Binder design against an avian phospholipase A2

The target is a phospholipase A2 from birds, with the sequence: MRNLLLAVLLACGNVLQLERMIRAATGRSALLSYSWYGCFCGIGGSGTPVDATDRCCQAHDCCYRRLREGGCSPLITPYRFSSSHGHSACSEYGPGSGSSTGPAPTCLCDTAVASCFASALRSYNNSYRFYLKLKCQGSKLQC

The starting binder is: QTFLDKIDTSKFSDEQKEIFEAFKRIYERLGSFEEAAQELGEKVKNMSEELFAIAAALLYVLYELYLQSQ

Co-folded model of the target and the binder:
Amino acid sequence: MRNLLLAVLLACGNVLQLERMIRAATGRSALLSYSWYGCFCGIGGSGTPVDATDRCCQAHDCCYRRLREGGCSPLITPYRFSSSHGHSACSEYGPGSGSSTGPAPTCLCDTAVASCFASALRSYNNSYRFYLKLKCQGSKLQC
Amino acid sequence: QTFLDKIDTSKFSDEQKEIFEAFKRIYERLGSFEEAAQELGEKVKNMSEELFAIAAALLYVLYELYLQSQ
């Protein structure tokens, strides 16, 4: 219970931070707009990204995979950031999973996807907002 | 006997419990987190935005716990 409860609390914090960051960049709720989008936004991923927004998610999935291969648990790694005029900047967060002197790597993955989503907004397609993964034929995530 | 059995839901709201139990039933039937997440999404996509957001946030949290259990 205690270790599992801590993991749940940390993940809740991280999902809220990612949601706030994406909302600052795009004006949209990430939970509503990006949780099942295309082939790579949300859980899992395979095949070919359907558009620029989906390519943002593919890149974010690859960013998290690199962190996991390095021993990090990005969904529960705390970080701090600030936002101004839709741009988010990662703060130094004391000793995390790696360094006390630089931004948390998880935060860097998350700011990259938020910026990527903002750049792709003009081509965001509501017909992909809830995409059938059956249509995502092909290789698993390639980085 | 899955990682979901270890999760203490006593602090969840009634809506969070309902969504969690729905996911648990689907996951126990399918055995795949990704397929269960897709089916949960199909159940919630036409519900309120609040329930949709609860499901999306819950999957984010459960996915990390799932990965740790592998």

All structures and effects on binding described here come from computation, and none has been tested by experiment.

The first variant is Ser48→Pro, in the binder loop leading into helix 3, where the serine has no lasting contact with the target. Computed against the starting design, it is positive for binding and becomes the reference. Proline makes no lasting contact either, but the pose shifts: binder Ile7 and Phe12 reach target Leu6, and binder Tyr60 trades target Asn14 for Leu31, while binder Val61 leaves target Val8 and Ala11. The effect is presumably indirect, perhaps through a stiffer loop.

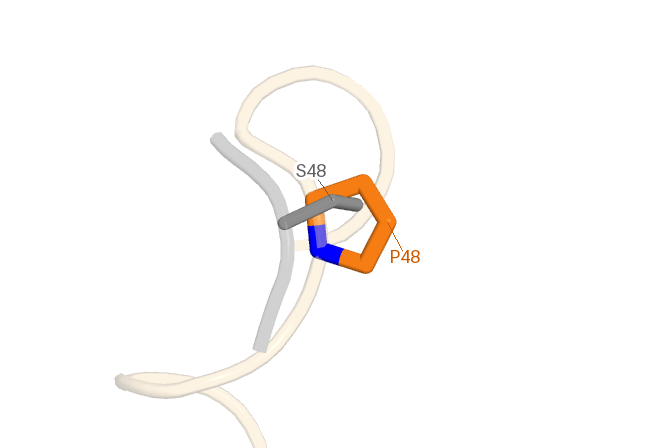
Ser48→Pro, with no target residue near enough to draw; close-ups show the old side chain in gray, the new in orange and target residues in blue. Here and below, any dashes link polar atoms that lie close in one sampled model; some don't hold up in repeat predictions, and the text doesn't count them.

Tyr63→Ile alters a helix 3 residue that lies against target Ile43. Set against the reference, the variant is predicted to bind far less well. No reliable bound arrangement emerges, so there are no new contacts to read. A short, β-branched side chain may be unable to cover Ile43 as the aromatic ring does.

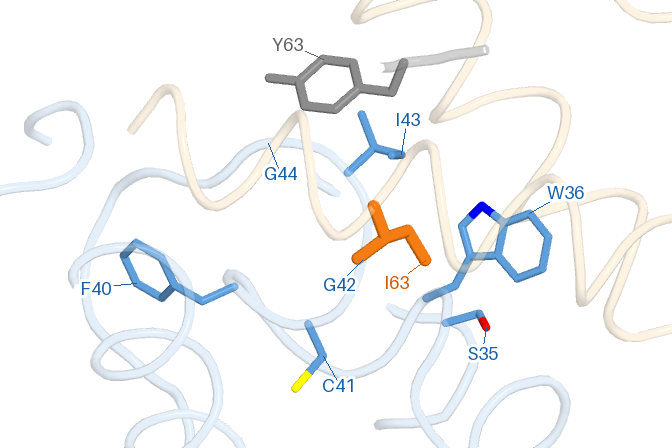
Tyr63→Ile laid onto the reference pose, near target Ser35, Trp36 and Phe40 through Gly44.

Glu49→Leu and Leu65→Val come together in helix 3, where Glu49 rests on target Leu32 and Leu65 only grazes target Leu6. If we introduce both, we see much looser predicted binding. Leu49 still meets Leu32, Val65 has no lasting partner, and binder Tyr60 loses target Leu31 and its hydrogen bond to Ser35. Either substitution could be responsible, but offering Leu32 a hydrophobic partner does not rescue the pair.

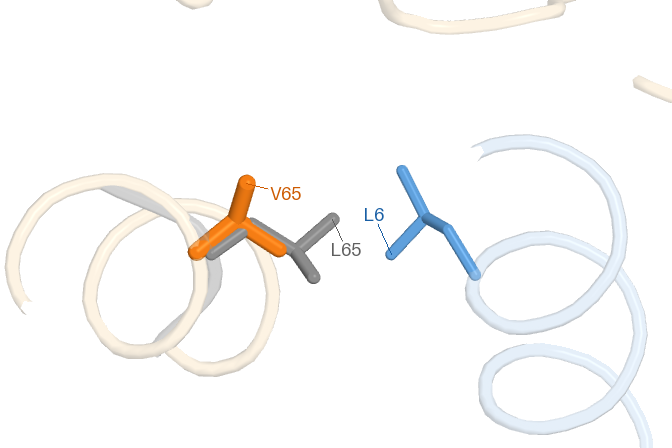
Leu65→Val beside target Leu6.

Glu49→Ser changes the same neighbor of target Leu32 on its own. Adding it to the binder should make binding much weaker. Serine still touches Leu32, but the target Leu6 and Leu31 contacts that arrived with Pro48 disappear, and binder Val61 returns to target Val8, Ala11 and Cys12. Touching Leu32 is evidently not enough. The acidic group may matter, since negative charge often stabilizes the first turn of a helix.

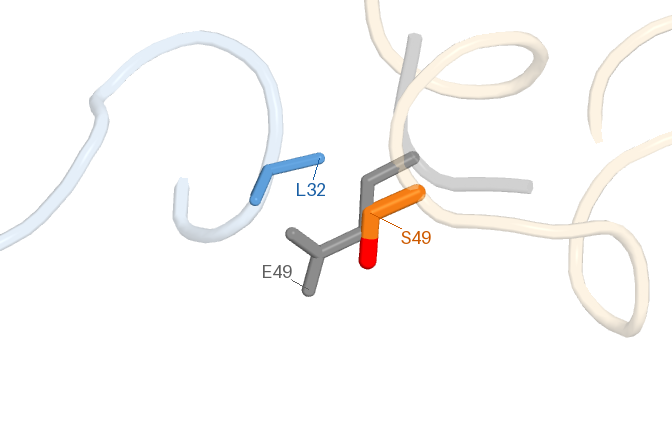
Glu49→Ser beside target Leu32.

Gly41→Leu adds a side chain in helix 2, where the glycine just brushes target Trp36. After this substitution, the binder shows a large loss in predicted affinity. Leucine does lie against Trp36, but binder Ala37 loses its backbone hydrogen bond to that residue and its contact with target Ile43, and binder Gln38 loses its hydrogen bond to the target Tyr131 backbone. The added bulk probably keeps the helix from seating closely.

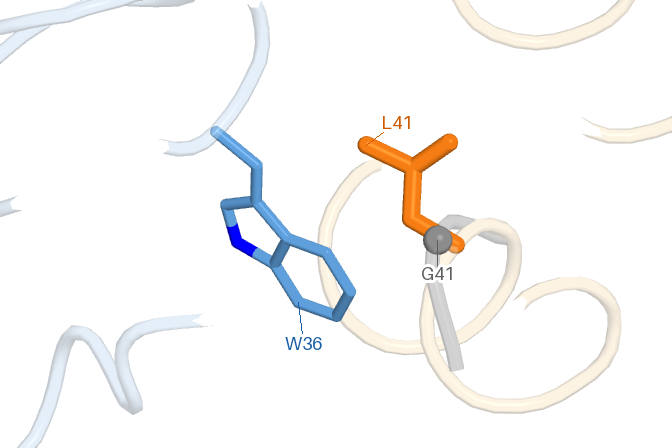
Gly41→Leu beside target Trp36.

Glu64→Pro replaces a well-connected helix 3 residue, which forms a salt bridge with target Arg68, accepts a hydrogen bond from the Leu75 backbone, and touches Ser73, Leu75 and Ile76. Predicted binding goes down. Proline keeps contact with Leu75 and Ile76 but makes neither polar interaction. Losing these is a likely cause, and proline may also distort the helix.

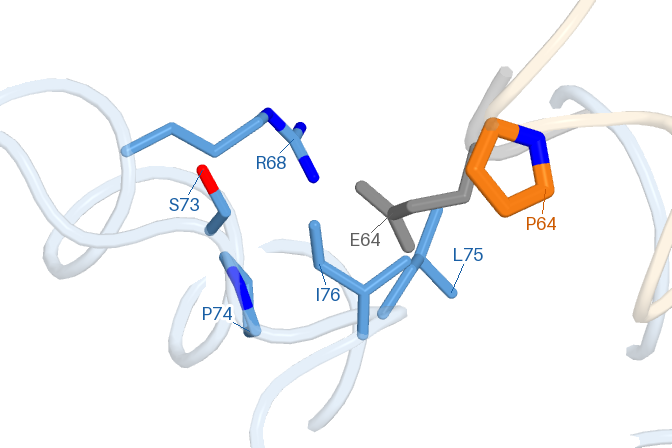
Glu64→Pro with target Arg68 and Ser73 through Ile76.

Gly41→Lys is paired with Phe52→Trp, enlarging both the glycine beside target Trp36 and a helix 3 ring that rests on target Leu32 and Trp36. Computed against the reference, the pair is strongly negative for binding. Lys41 reaches target Trp36, Phe130 and the Tyr131 backbone, while Trp52 leaves its old partners for Phe130. Binder Ala37 loses the same contacts as it did with Leu41, which again suggests crowding at position 41, though the tryptophan may share the blame.

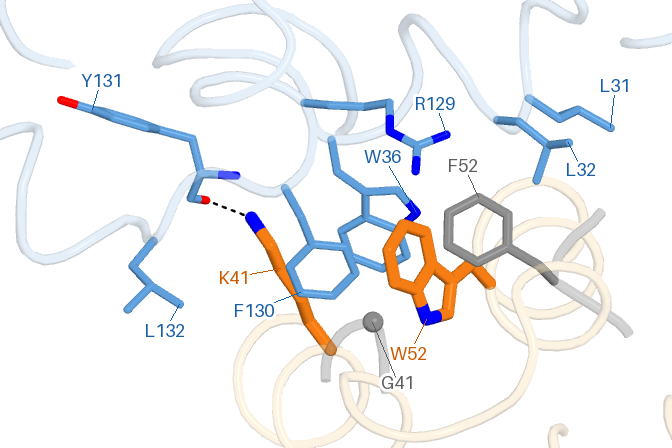
Gly41→Lys and Phe52→Trp among target Leu31, Leu32, Trp36 and Arg129 through Leu132.

Asp8→Ile changes a residue in the binder's early loop that touches target Asn3. When this variant is set against the reference, its predicted binding is inferior. Isoleucine finds no lasting partner, the pose shifts, and binder Ile7 and Phe12 come away from target Leu6. Aspartate may help shape the loop so that its hydrophobic neighbors face the target.

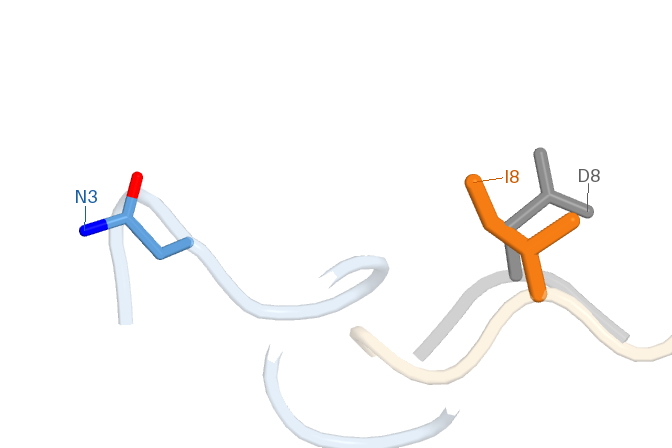
Asp8→Ile beside target Asn3.

Leu65→Phe enlarges the helix 3 residue that skims target Leu6. If we introduce it, modeled binding holds about steady, and the reference keeps leucine. The ring now lies against target Ile76. This spot seems to have room for a larger hydrophobic group without rewarding it.

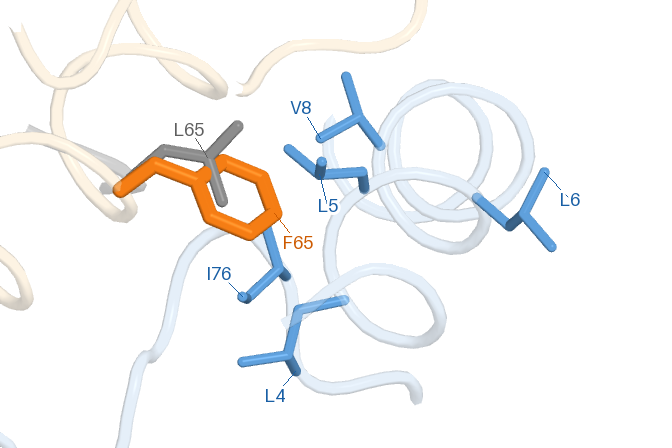
Leu65→Phe with target Leu4, Leu5, Leu6, Val8 and Ile76.

Gln16→Glu and Ala56→Arg are made together. Gln16, in helix 1, has only marginal contact with target Leu10, whereas Ala56, in helix 3, sits against target Leu31 and Trp36. Adding the pair should make binding far weaker. The model cannot place the binder with confidence. A long, charged arginine in a snug hydrophobic site is the more plausible cause, although it is not tested alone.

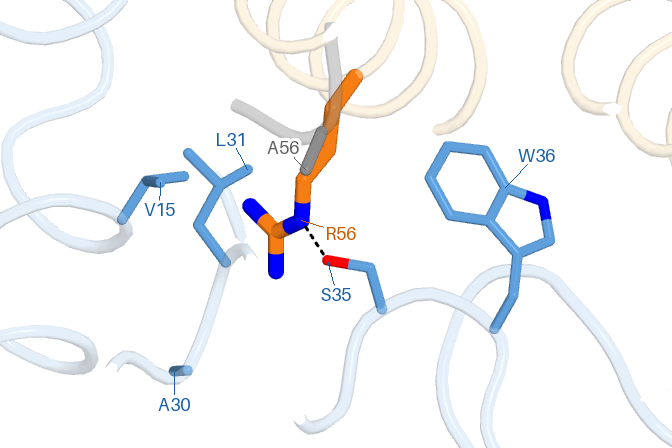
Ala56→Arg among target Val15, Ala30, Leu31, Ser35 and Trp36.

Glu49→Asp and Tyr60→Leu shorten two helix 3 side chains. Glu49 rests on target Leu32, while Tyr60 spans target Val15, Leu31, Ser35, Gly42, Ile43 and Leu75 and hydrogen-bonds to Ser35. After both substitutions, the binder shows a gain in predicted affinity, and this variant becomes the reference. Asp49 retains the charge and the Leu32 contact, and Leu60 keeps only Val15 and Leu75. Elsewhere, binder Asp8 gains a backbone-to-backbone hydrogen bond with target Leu4, which binder Leu65 now also touches. A compact leucine may let the helix settle better, and aspartate suits the start of a helix, but neither can be credited separately.

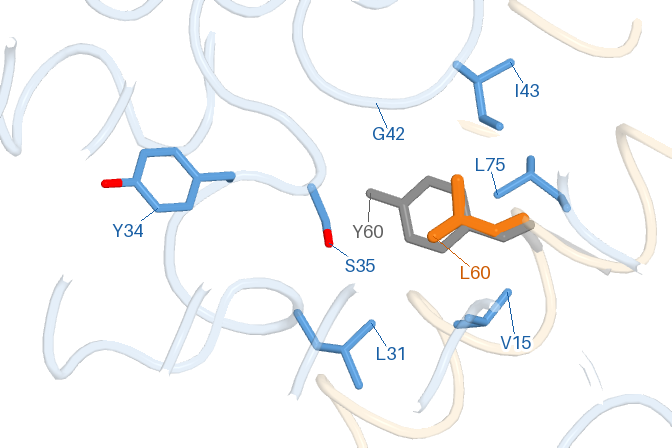
Tyr60→Leu among target Val15, Leu31, Tyr34, Ser35, Gly42, Ile43 and Leu75.

Gln16→Met returns to the helix 1 position at the fringe of target Leu10. Predicted binding stays about where it was, and the substitution is not kept. Methionine has no lasting contact, which suggests a peripheral position. Binder Phe12 loses target Leu6 and Ala7, and binder Asp8 loses its bond to target Leu4, yet these losses carry no clear cost here.

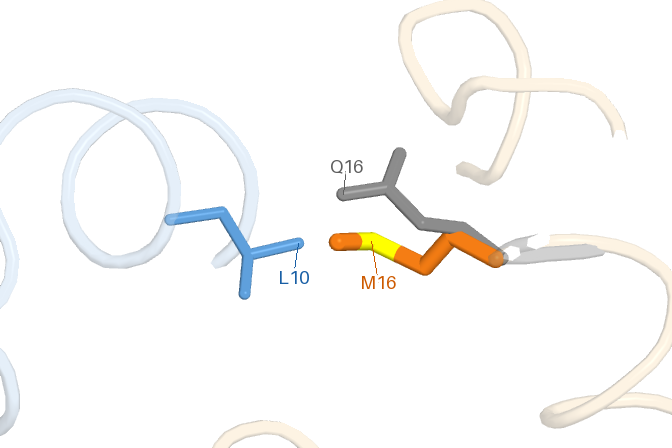
Gln16→Met near target Leu10.

Asp8→Tyr is combined with Glu64→Asp. Asp8 now pairs its backbone with those of target Leu4 and Leu6 and touches Leu5, while Glu64 links target Arg68 to the loop from Ser73 to Ile76. Computed against the reference, the combination is strongly negative for binding. Tyr8 touches only target Met1, and binder Ile7 and Phe12 lose target Leu6. Asp64 keeps the salt bridge and touches Leu75 but misses its backbone hydrogen bond, probably for lack of reach. Both changes may contribute.

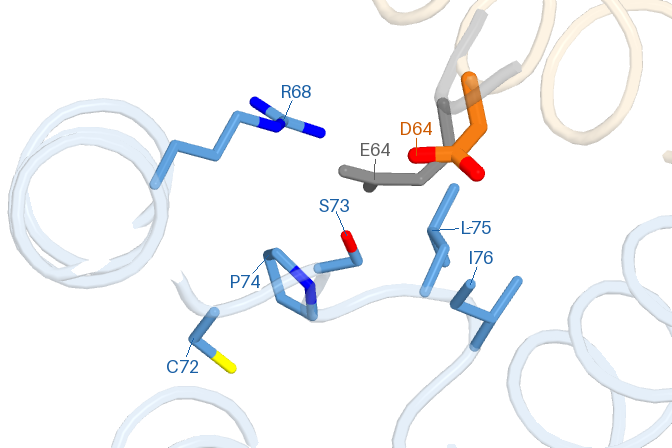
Glu64→Asp with target Arg68 and Cys72 through Ile76.

Asp8→Gly and Leu60→Val trim the loop residue paired with target Leu4 and Leu6 and the helix residue touching target Val15 and Leu75. Set against the reference, the variant has inferior predicted binding. Gly8 holds no lasting contact, the neighboring binder loop loses target Leu5 and Leu6, and Val60 reaches only Val15. A floppier loop and a side chain too short for Leu75 are both plausible causes.

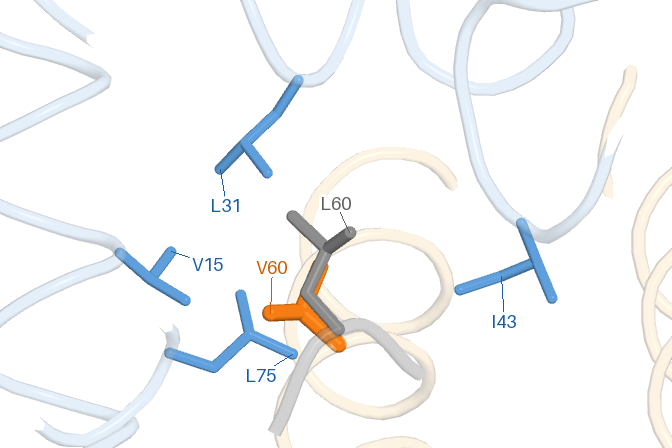
Leu60→Val with target Val15, Leu31, Ile43 and Leu75.

Lys11→Ile and Lys45→Trp replace a loop lysine lying against target Leu5 and a helix 2 lysine lying against target Phe130. If we introduce both, expected binding is much looser. No dependable pose remains to show why. Lysine can offer a flexible hydrocarbon stem while leaving its charge in water, which these stiffer replacements cannot do, but their effects are not separated.

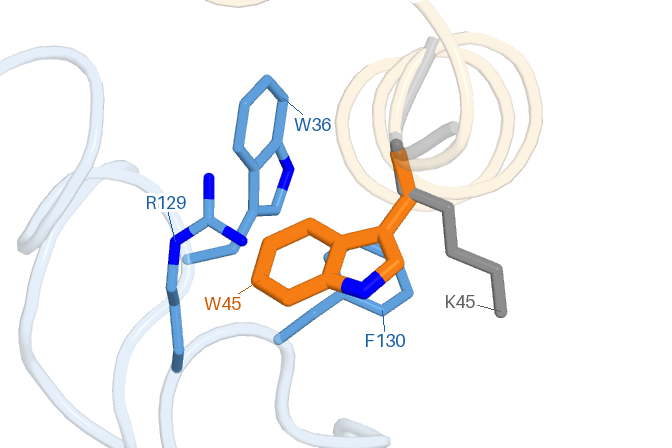
Lys45→Trp laid onto the reference pose, near target Trp36, Arg129 and Phe130.

Phe52→Leu removes the helix 3 ring that rests on target Leu32 and Trp36. Adding it should leave binding about the same, so the reference retains phenylalanine. Leucine keeps both partners and also reaches target Phe130, which binder Glu42 no longer touches. A hydrophobic side chain of moderate size appears sufficient here, aromatic or not.

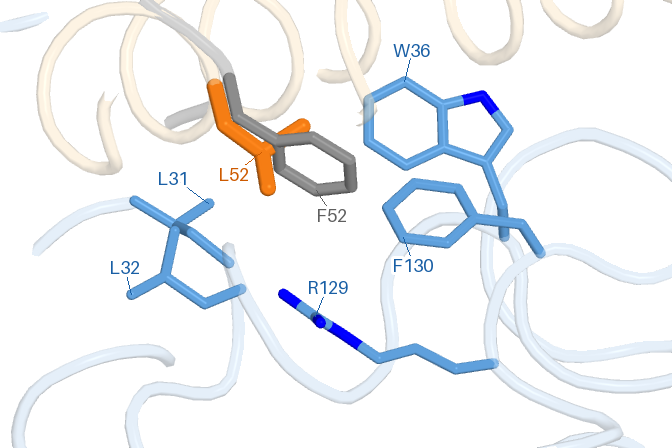
Phe52→Leu among target Leu31, Leu32, Trp36, Arg129 and Phe130.

Ala56→Val and Leu60→Ile act one turn apart in helix 3, where Ala56 meets target Leu31 and Trp36 and Leu60 meets target Val15 and Leu75. After these substitutions, the binder shows a large loss in predicted affinity. Its position on the target becomes uncertain. Both new residues branch close to the backbone, which could strain the helix or crowd the interface, though neither is isolated.

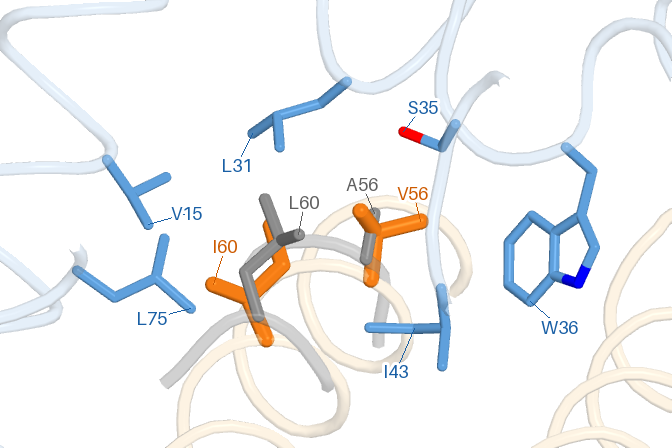
Ala56→Val and Leu60→Ile among target Val15, Leu31, Ser35, Trp36, Ile43 and Leu75.

Ala37→Leu enlarges the helix 2 residue that touches target Ile43 and hydrogen-bonds through its backbone to target Trp36. Modeled binding goes down sharply. Leucine still touches Ile43, but the hydrogen bond is gone, the pose shifts, and binder Ile7 and Phe12 lose target Leu6. As at position 41, a larger side chain seems to prevent the close approach of helix 2.

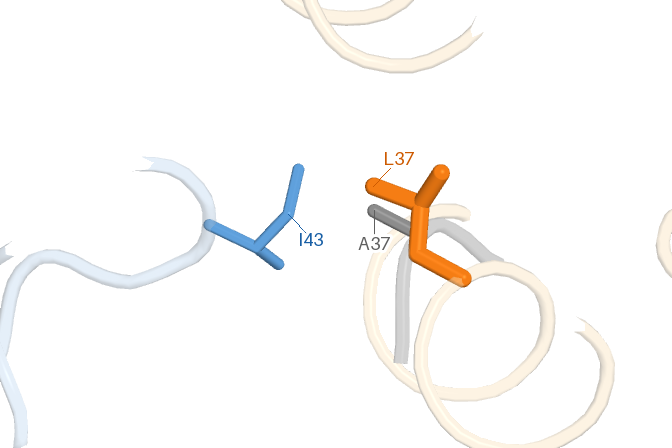
Ala37→Leu beside target Ile43.

The best design overall carries Ser48→Pro, Glu49→Asp and Tyr60→Leu. It is predicted to bind far better than the starting design, with a confidently modeled interface. Its sequence is: QTFLDKIDTSKFSDEQKEIFEAFKRIYERLGSFEEAAQELGEKVKNMPDELFAIAAALLLVLYELYLQSQ

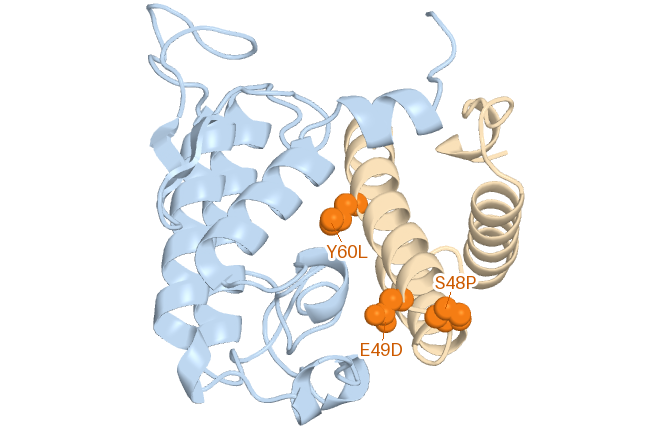
The whole final complex, with the target pale blue, the binder pale orange and the side chains that differ from the start as orange spheres.

The predictions favor a binder that fits closely around target Leu31, Leu32, Trp36 and Ile43. That means small residues at binder positions 37 and 41, apparently to preserve the backbone hydrogen bond to Trp36, and probably alanine at 56. They favor tyrosine over isoleucine at 63 and accept phenylalanine or leucine at 52. Leucine at 60 serves target Val15 and Leu75, although it is tested only alongside Asp49. Glutamate at binder position 64 has the charge and reach to engage both target Arg68 and the Leu75 backbone.

The predictions also favor proline at binder position 48, an acidic residue at 49, and aspartate at 8, in the loop where Ile7, Lys11 and Phe12 lie along target Leu5 to Ala7. Binder positions 16 and 65 tolerate methionine and phenylalanine, respectively, without gain. The changes to avoid are added bulk at the close contacts with Trp36, proline at 64 and, on the weaker evidence of paired substitutions, β-branched residues at 56 and 60 or stiff hydrophobic replacements for Lys11 and Lys45. Extra contact at one position is a poor trade when it unseats the rest of the binder.